The starting design is an 80-residue helical minibinder set against a phosphate ABC transporter substrate-binding protein from Gammaproteobacteria.

Target sequence: MKLSIKLLSTLALFASVSFAYAGPVVVAGSGSPIGSAGAADVVKVFLGKKKDLGGVSVVPVDQSEGNPARTEFYTNVVNKSEAQLKSYWSRLIFTGKGQAPQDVGGDADVKAMVASNPNLVGYIDESAVDGSVKVIFKP

Starting binder sequence: MKEELFKFFDEVFEEIEDKNLSKEEKEKIVRERAKKFEPYLSPANKNALVKFLLGEKKDYFKKAGKKFKKILEELEKNEQ

Predicted starting complex, target first:
């Protein structure tokens, strides 16, 4: 059965490669009242368009410019380059309509911040997840 | 004029973020592109805009919040 063999081989290869999404995960502290959220709400929170997740007040934090988790989060989840992000925040800052999230450093710094502050959300590489945080959104 | 300022942000950040530029090269680009606002802004407000775009000192930006509103007011007034 030459058609079925080719179809199965193509499907298996396609499934093992094409469905992996390498974005970082969005986390809150393990004891936080913040629960799971969808992509749209996460994006709105990180762009300053929404101040809550599921009725719980939230404050986003950012990683430092140049960190892979930051680049991957904004490119793959938010769909903004660093240039586009800076232009976006410049518009909001100049009109008094918002400020960019605070830069707290890298994966370890985000974990420390969200573990200590139950209203904070951040993003980290999935390999950095441990018991101090819970995943509220995985791309 | 507000739309021209927002296009300026798009153009400047696209130019300085996508290249391996020194701080000095970034400053030259930002100041050159800001020249179009010279007829509409005081020298002090133009310098504040330039410093904001170069990401200088967080304390400066906190104080500059009122200055940024004033910059928008100047641009809108002088649009006529």
């Amino acid at each position: 059965m030459k058609l079925s063999i080719k179809l199965l081989s193509t499907l298996a290869l396609f499934a093992s490669v094409s469905f992996a999404y390498a974005g970082p995960v969005v986390v809150a502290g393990s004891g936080s009242p913040i629960g799971s959220a969808g992509a749209a709400d996460v994006v709105k929170v990180f762009l300053g368009k929404k101040k809550d997740l599921g009725g719980v007040s939230v404050v986003p934090v950012d990683q430092s410019e140049g960190n892979p988790a930051r680049t991957e989060f904004y490119t793959n989840v938010v769909n903004k380059s660093e240039a586009q992000l800076k232009s976006y925040w410049s518009r909001l800052i100049f009109t008094g309509k918002g400020q960019a999230p605070q830069d707290v450093g890298g994966d370890a710094d985000v974990k420390a911040m969200v573990a200590s502050n139950p209203n904070l959300v951040g993003y980290i590489d999935e390999s950095a997840v441990d018991g101090s945080v819970k995943v509220i959104f995985k791309p | 004029m507000k739309e021209e300022l927002f296009k300026f942000f798009d153009e400047v950040f696209e130019e300085i973020e996508d290249k391996n530029l020194s701080k000095e090269e970034k400053e030259k680009i930002v100041r050159e592109r800001a020249k179009k606002f010279e007829p509409y802004l005081s020298p002090a407000n133009k310098n504040a805009l330039v410093k904001f775009l170069l990401g200088e000192k967080k304390d400066y930006f906190k104080k500059a919040g009122k200055k940024f509103k004033k910059i928008l007011e100047e641009l809108e007034k002088n649009e006529q």

Helix 1 of the binder lies along a target helix, where binder residues L5, F6, F9, D10, F13 and E17 meet the stretch from A83 to T95. Binder helix 3 (L49, F52) and helix 4 (F68, I71, L72) gather around the target's F94. All structures and binding effects described here are computed, not measured. Each round makes a substitution in the current lead, the best design so far.

## Round 1: D59E

D59, in a binder loop, has no steady contact with the target. The modeled complex suggests that D59E leaves binding about the same as in the starting design. Glutamate keeps the charge and likewise finds no partner, which probably explains the indifference. The substitution is not kept.

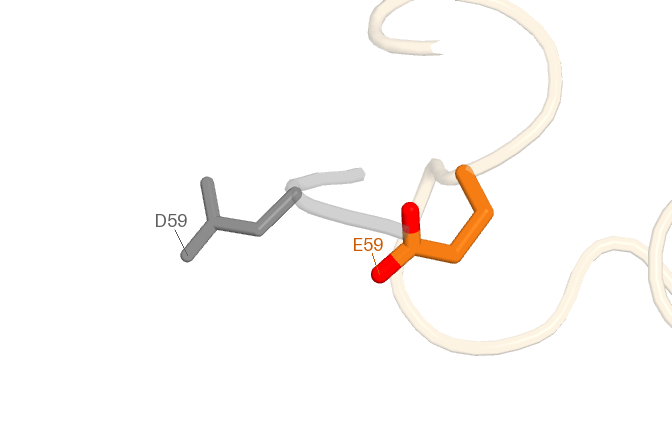
D59E, with the old binder laid onto the new pose, the old side chain gray and the new orange; target residues, blue in close-ups, are too distant to appear here. Here and below, any dashes link polar atoms that lie close in one sampled model; the text counts only contacts that most of the models share.

## Round 2: F68L

F68, on binder helix 4, rests against target I93 and F94. Evaluating F68L suggests poorer predicted binding. Leucine keeps F94 but loses I93, and some helix 1 contacts lapse, including binder F9 against target R91. The smaller side chain probably cannot span the patch that the ring covers, so F68 stays.

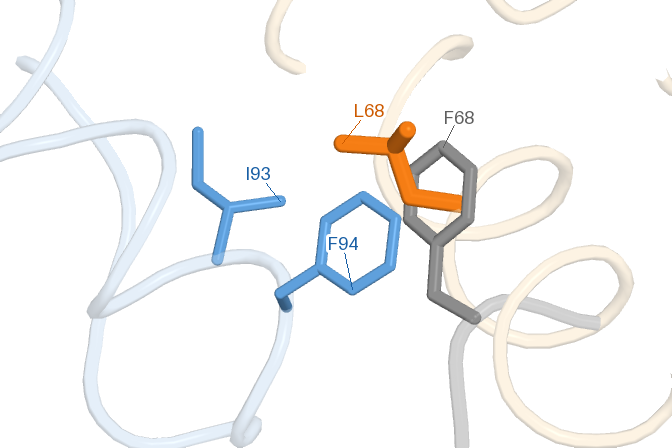
F68L beside target I93 and F94.

## Round 3: F6L

On binder helix 1, F6 lies against target R91 and T95. The predicted consequence of F6L is greatly weakened binding. No reliable bound arrangement emerges, so leucine's contacts are unknown. A broad ring may cover arginine's hydrocarbon stem and threonine's methyl group better than leucine can.

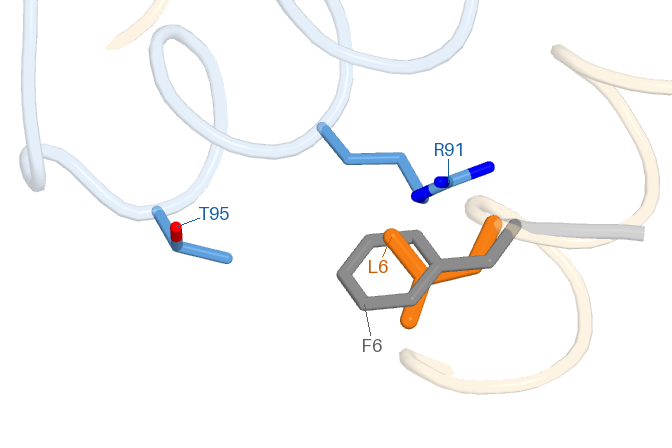
F6L with target R91 and T95.

## Round 4: L49Y

L49Y alters a binder helix 3 residue that touches target F94. The binder's computed hold becomes far looser, and its placement is uncertain. Tyrosine's rigid ring and polar hydroxyl may be hard to accommodate among the nonpolar side chains surrounding F94.

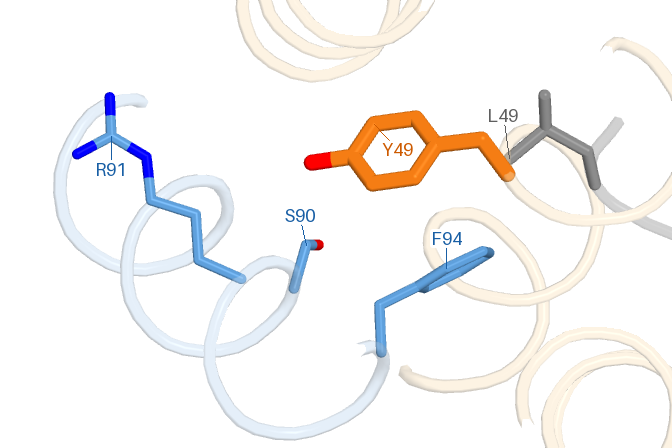
L49Y laid onto the earlier design's pose, near target S90, R91 and F94.

## Round 5: I71V

I71, on binder helix 4, also contacts target F94. The modeled complex suggests that I71V loosens binding relative to the current lead. Valine still reaches F94, and binder F61 gains contact with target A100, but binder F52 parts from F94. Removing even one carbon may disturb how neighboring side chains fit together.

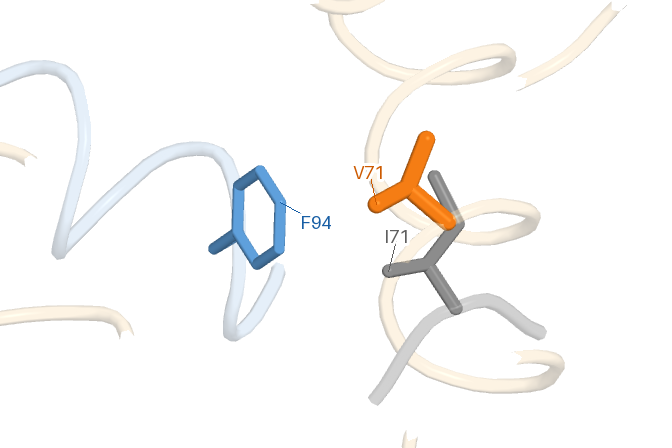
I71V next to target F94.

## Round 6: F9T

F9, on binder helix 1, sits among target S87, S90, R91 and F94. Modeling F9T suggests much poorer binding, with no dependable pose. Small, polar threonine probably leaves much of the ring's space empty, and it is also less suited to a helix.

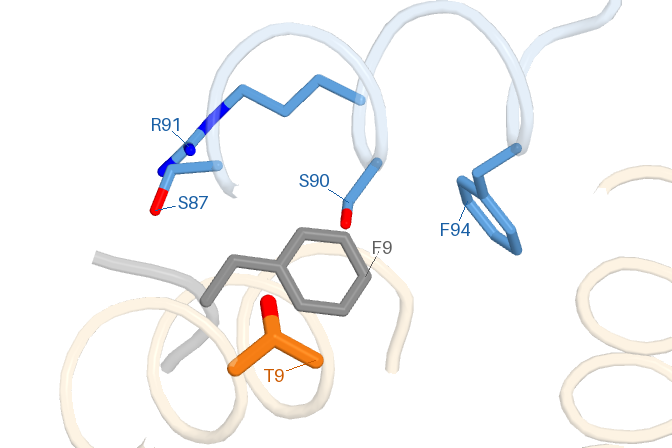
F9T among target S87, S90, R91 and F94.

## Round 7: E14R

E14, on binder helix 1, only grazes target A83. The expected consequence of E14R is weakened binding. Arginine makes the same glancing contact, while binder E17 loses its packing and salt bridge with target K86. A positive charge one turn from E17 may compete for that glutamate or repel the lysine.

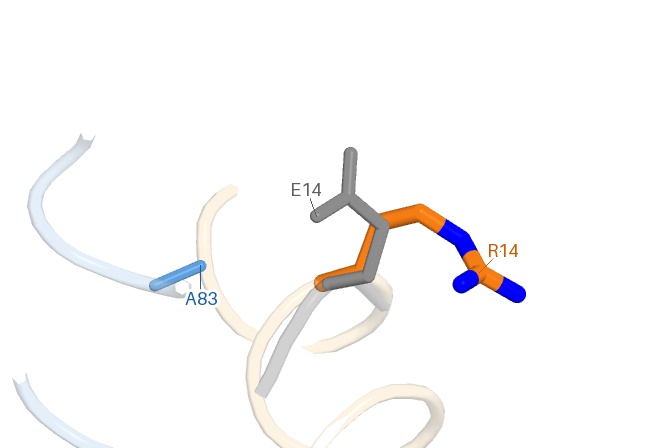
E14R near target A83.

## Round 8: F13M

Binder F13, on helix 1, covers target A83, K86 and S87. With F13M, the predicted hold is far looser, and the binder cannot be placed with confidence. Methionine is hydrophobic but flexible, and probably a poor replacement for a flat ring lying across a helix.

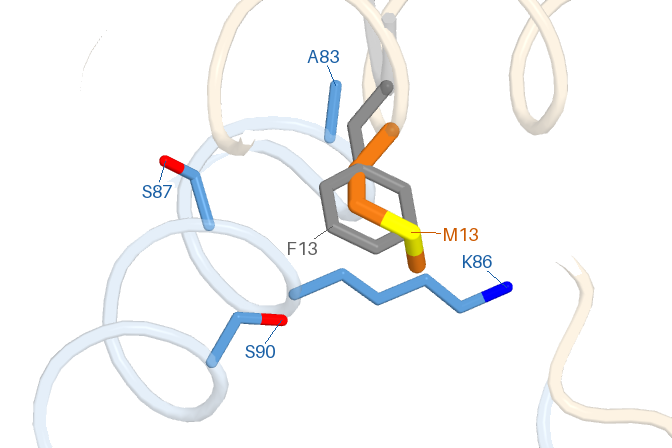
F13M laid onto the earlier design's pose, with target A83, K86, S87 and S90.

## Round 9: F52M

From binder helix 3, F52 meets target S90, I93 and F94. Modeling suggests that F52M loosens binding sharply. The resulting complex is too uncertain for contacts to be read. The ring may supply a shape against I93 and F94 that a slender chain cannot reproduce.

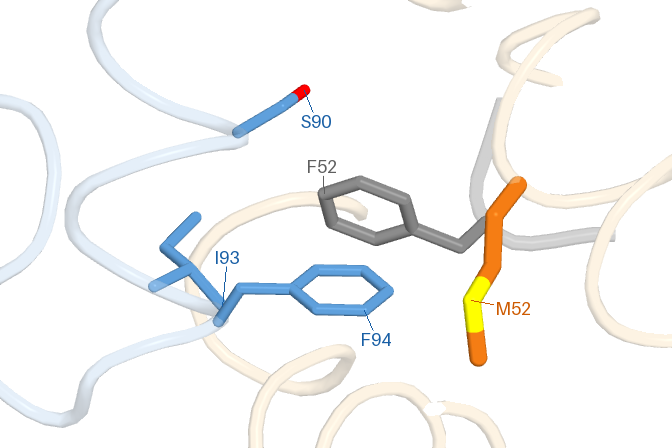
F52M facing target S90, I93 and F94.

## Round 10: F68I

F68I replaces the binder helix 4 ring that touches target I93 and F94. The calculation suggests much poorer binding and yields no trustworthy pose. Isoleucine, like leucine, lacks the ring's reach. Its branching close to the backbone may fit this helix less well, which could explain the larger penalty.

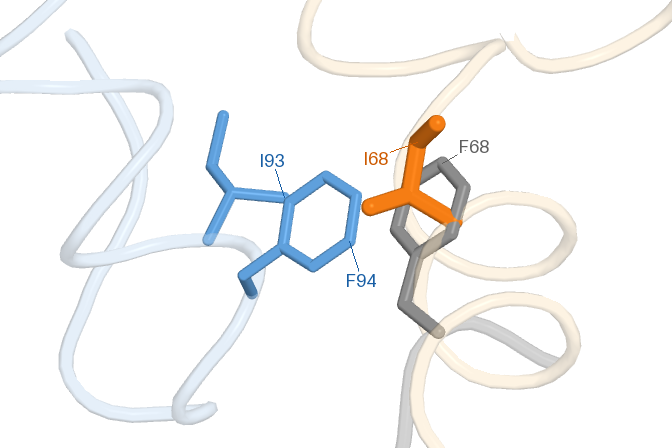
F68I alongside target I93 and F94.

## Round 11: E17L

E17, on binder helix 1, touches target A83 and forms a salt bridge with K86, while lying near the like charge of target E65. The predicted consequence of E17L is weakened binding. Leucine contacts target E82, A83 and K86, but the salt bridge goes, as does the backbone hydrogen bond between binder D10 and target S87. These losses apparently outweigh the added packing and relief from repulsion.

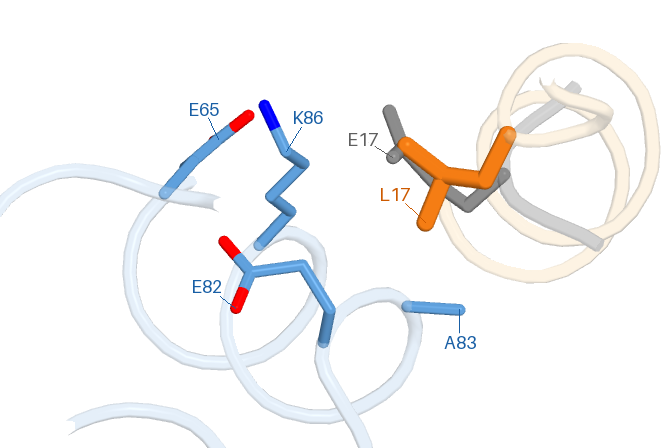
E17L with target E65, E82, A83 and K86.

## Round 12: F52I

F52I removes the binder helix 3 ring from target S90, I93 and F94. The modeled grip is looser. Isoleucine makes no lasting target contact, and although binder F61 picks up target W89, binder F9 loses target R91 and D10 loses its backbone hydrogen bond. Ring shape again seems important, though the contacts do not explain why isoleucine costs less than methionine.

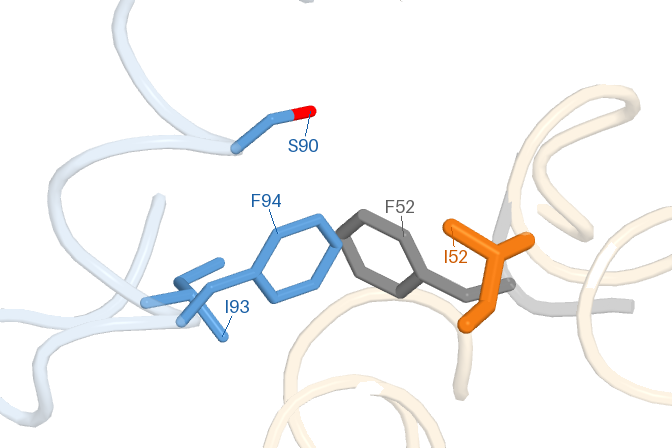
F52I near target S90, I93 and F94.

## Round 13: K62R

The current lead is still the starting design, whose loop residue K62 has no consistent target partner. The modeled complex suggests that K62R tightens binding. Arginine brushes target loop residues Q99, A100 and Q102, and binder K69 gains contact with target T95. The broad guanidinium group may suit the loop's polar groups, although such light contacts make this tentative. The variant becomes the current lead.

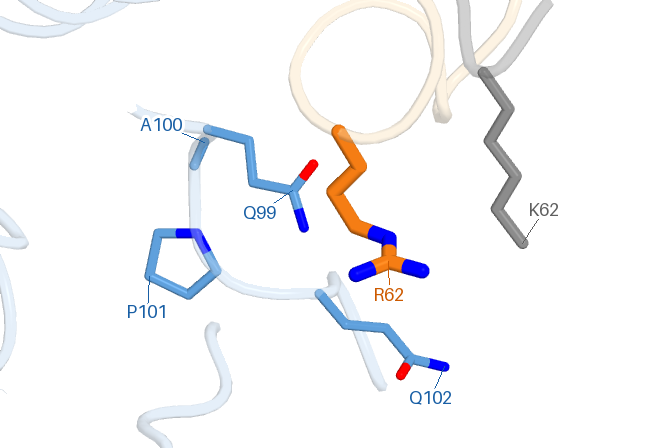
K62R, with the old binder laid onto the new pose, beside target Q99, A100, P101 and Q102.

## Round 14: L5K

L5, early in binder helix 1, leans on target F94. Evaluating L5K suggests much poorer predicted binding than for the current lead. The binder shifts, and lysine merely skims target R91. Binder F61 and F68 lose target I93, and I71 loses F94. A charge is probably unwelcome in this hydrophobic cluster, especially near a positive arginine.

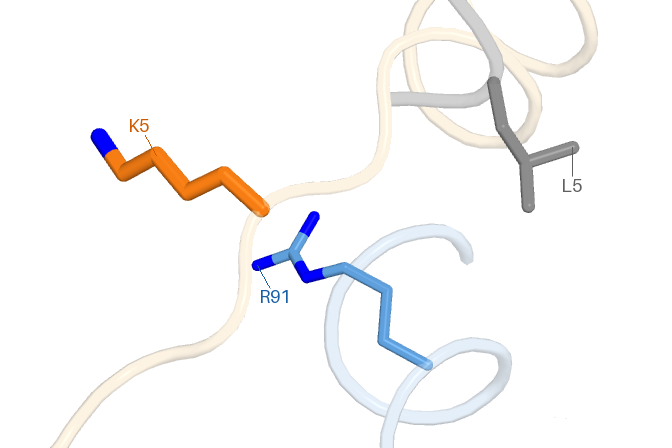
L5K, with the old binder laid onto the new pose, near target R91.

## Round 15: K2M

K2, at the start of binder helix 1, has only faint contact with target T95. The computed consequence of K2M is greatly weakened binding. Methionine is just as peripheral, yet binder F52 and F68 lose target I93, and K69 loses T95. The local contacts do not explain so large an effect.

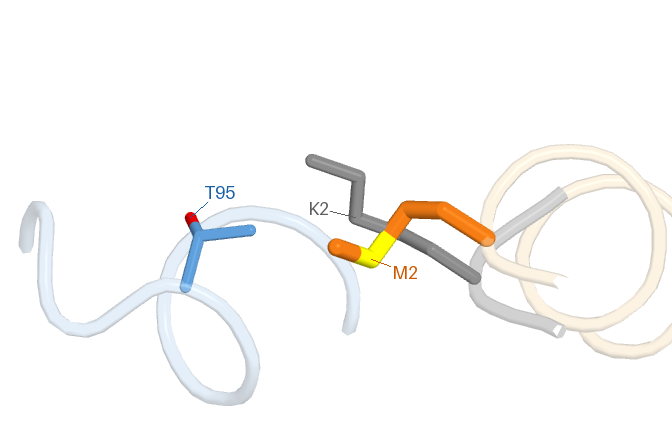
K2M beside target T95.

## Round 16: F13L

F13L exchanges the binder helix 1 ring lying over target A83, K86 and S87. The expected hold is far looser, with no credible bound pose. Since methionine also fares badly, this site probably needs the breadth of an aromatic ring as well as its hydrophobicity.

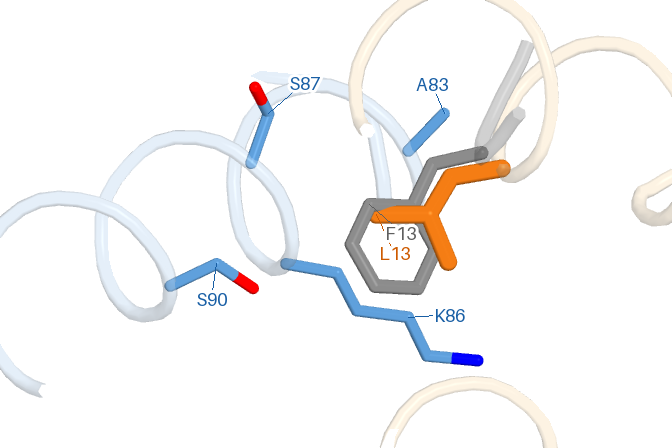
F13L with target A83, K86, S87 and S90.

## Round 17: K69Q

In the current lead, K69 on helix 4 touches target T95. The modeled complex suggests that K69Q tightens binding. Glutamine keeps T95 and adds target G96, where the helix gives way to a loop. A shorter, neutral side chain may settle more easily against this uncharged spot. K69Q is carried forward alongside K62R.

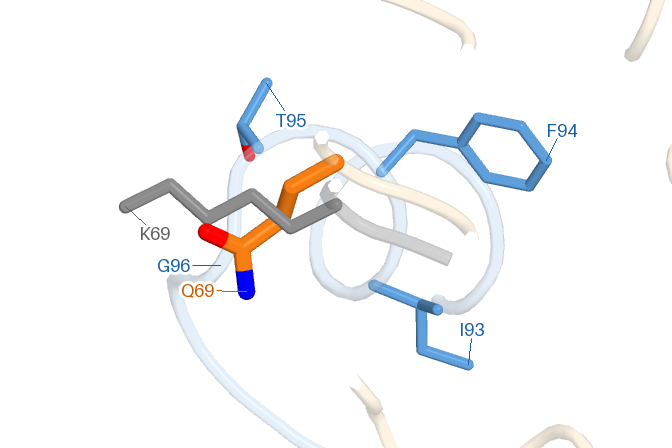
K69Q near target I93, F94, T95 and G96.

## Round 18: F9L

Binder F9 reaches from helix 1 to target S87, S90, R91 and F94. Modeling F9L suggests much poorer binding. Leucine retains only F94. Binder F6 gains contact with that ring, but D10 loses its backbone hydrogen bond with target S87, and E17 its packing against target K86. Together with F9T, this implies that the site needs phenylalanine's full size, and F9 stays.

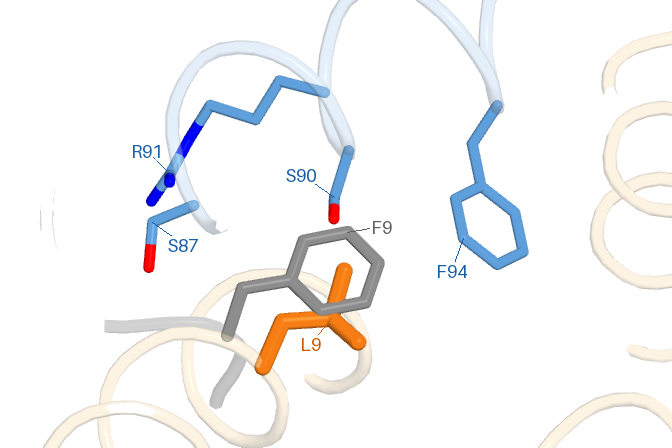
F9L among target S87, S90, R91 and F94.

## The final design

The best design overall carries K62R and K69Q and is predicted to bind far better than the start.

Final binder sequence: MKEELFKFFDEVFEEIEDKNLSKEEKEKIVRERAKKFEPYLSPANKNALVKFLLGEKKDYFRKAGKKFQKILEELEKNEQ

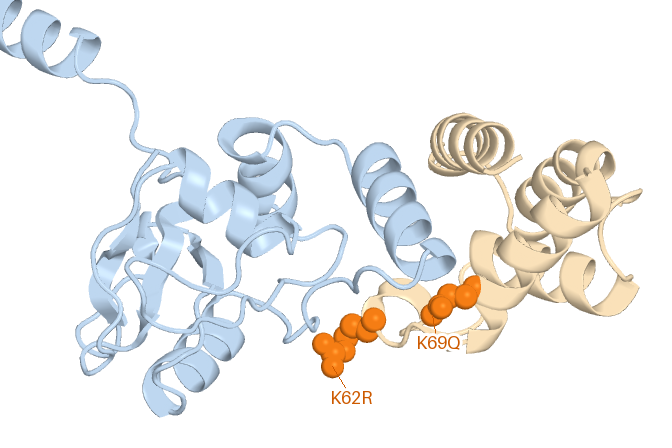
The whole final complex, with the target pale blue, the binder pale orange, and the K62R and K69Q side chains as orange spheres.

## What this target wants from a binder

The predictions favor a hydrophobic enclosure for target F94, built from binder L5, F9, L49, F52, F68 and I71, with F6 and L72 against neighboring T95. Phenylalanine is preferred at binder positions 6, 9, 13, 52 and 68 over every replacement tried, although no other aromatic residue is tested there. Acidic side chains at binder positions 10 and 17 complement target R91 and K86, and D10 also hydrogen-bonds to S87.

The predicted gains lie at the rim. In the confidently modeled final complex, binder R62 rests on target P101 and Q102, and binder Q69 on T95 and G96. Binder F61 lies against target K86, W89, S90 and I93 and forms a backbone-to-backbone hydrogen bond with A100.

The predictions argue against trimming the rings or binder I71, placing lysine at position 5 or tyrosine at 49, reversing the charge at 14, or trading E17 or K2 for a hydrophobic residue. They favor an intact aromatic core and its salt bridges, edged by arginine at position 62 and glutamine at 69.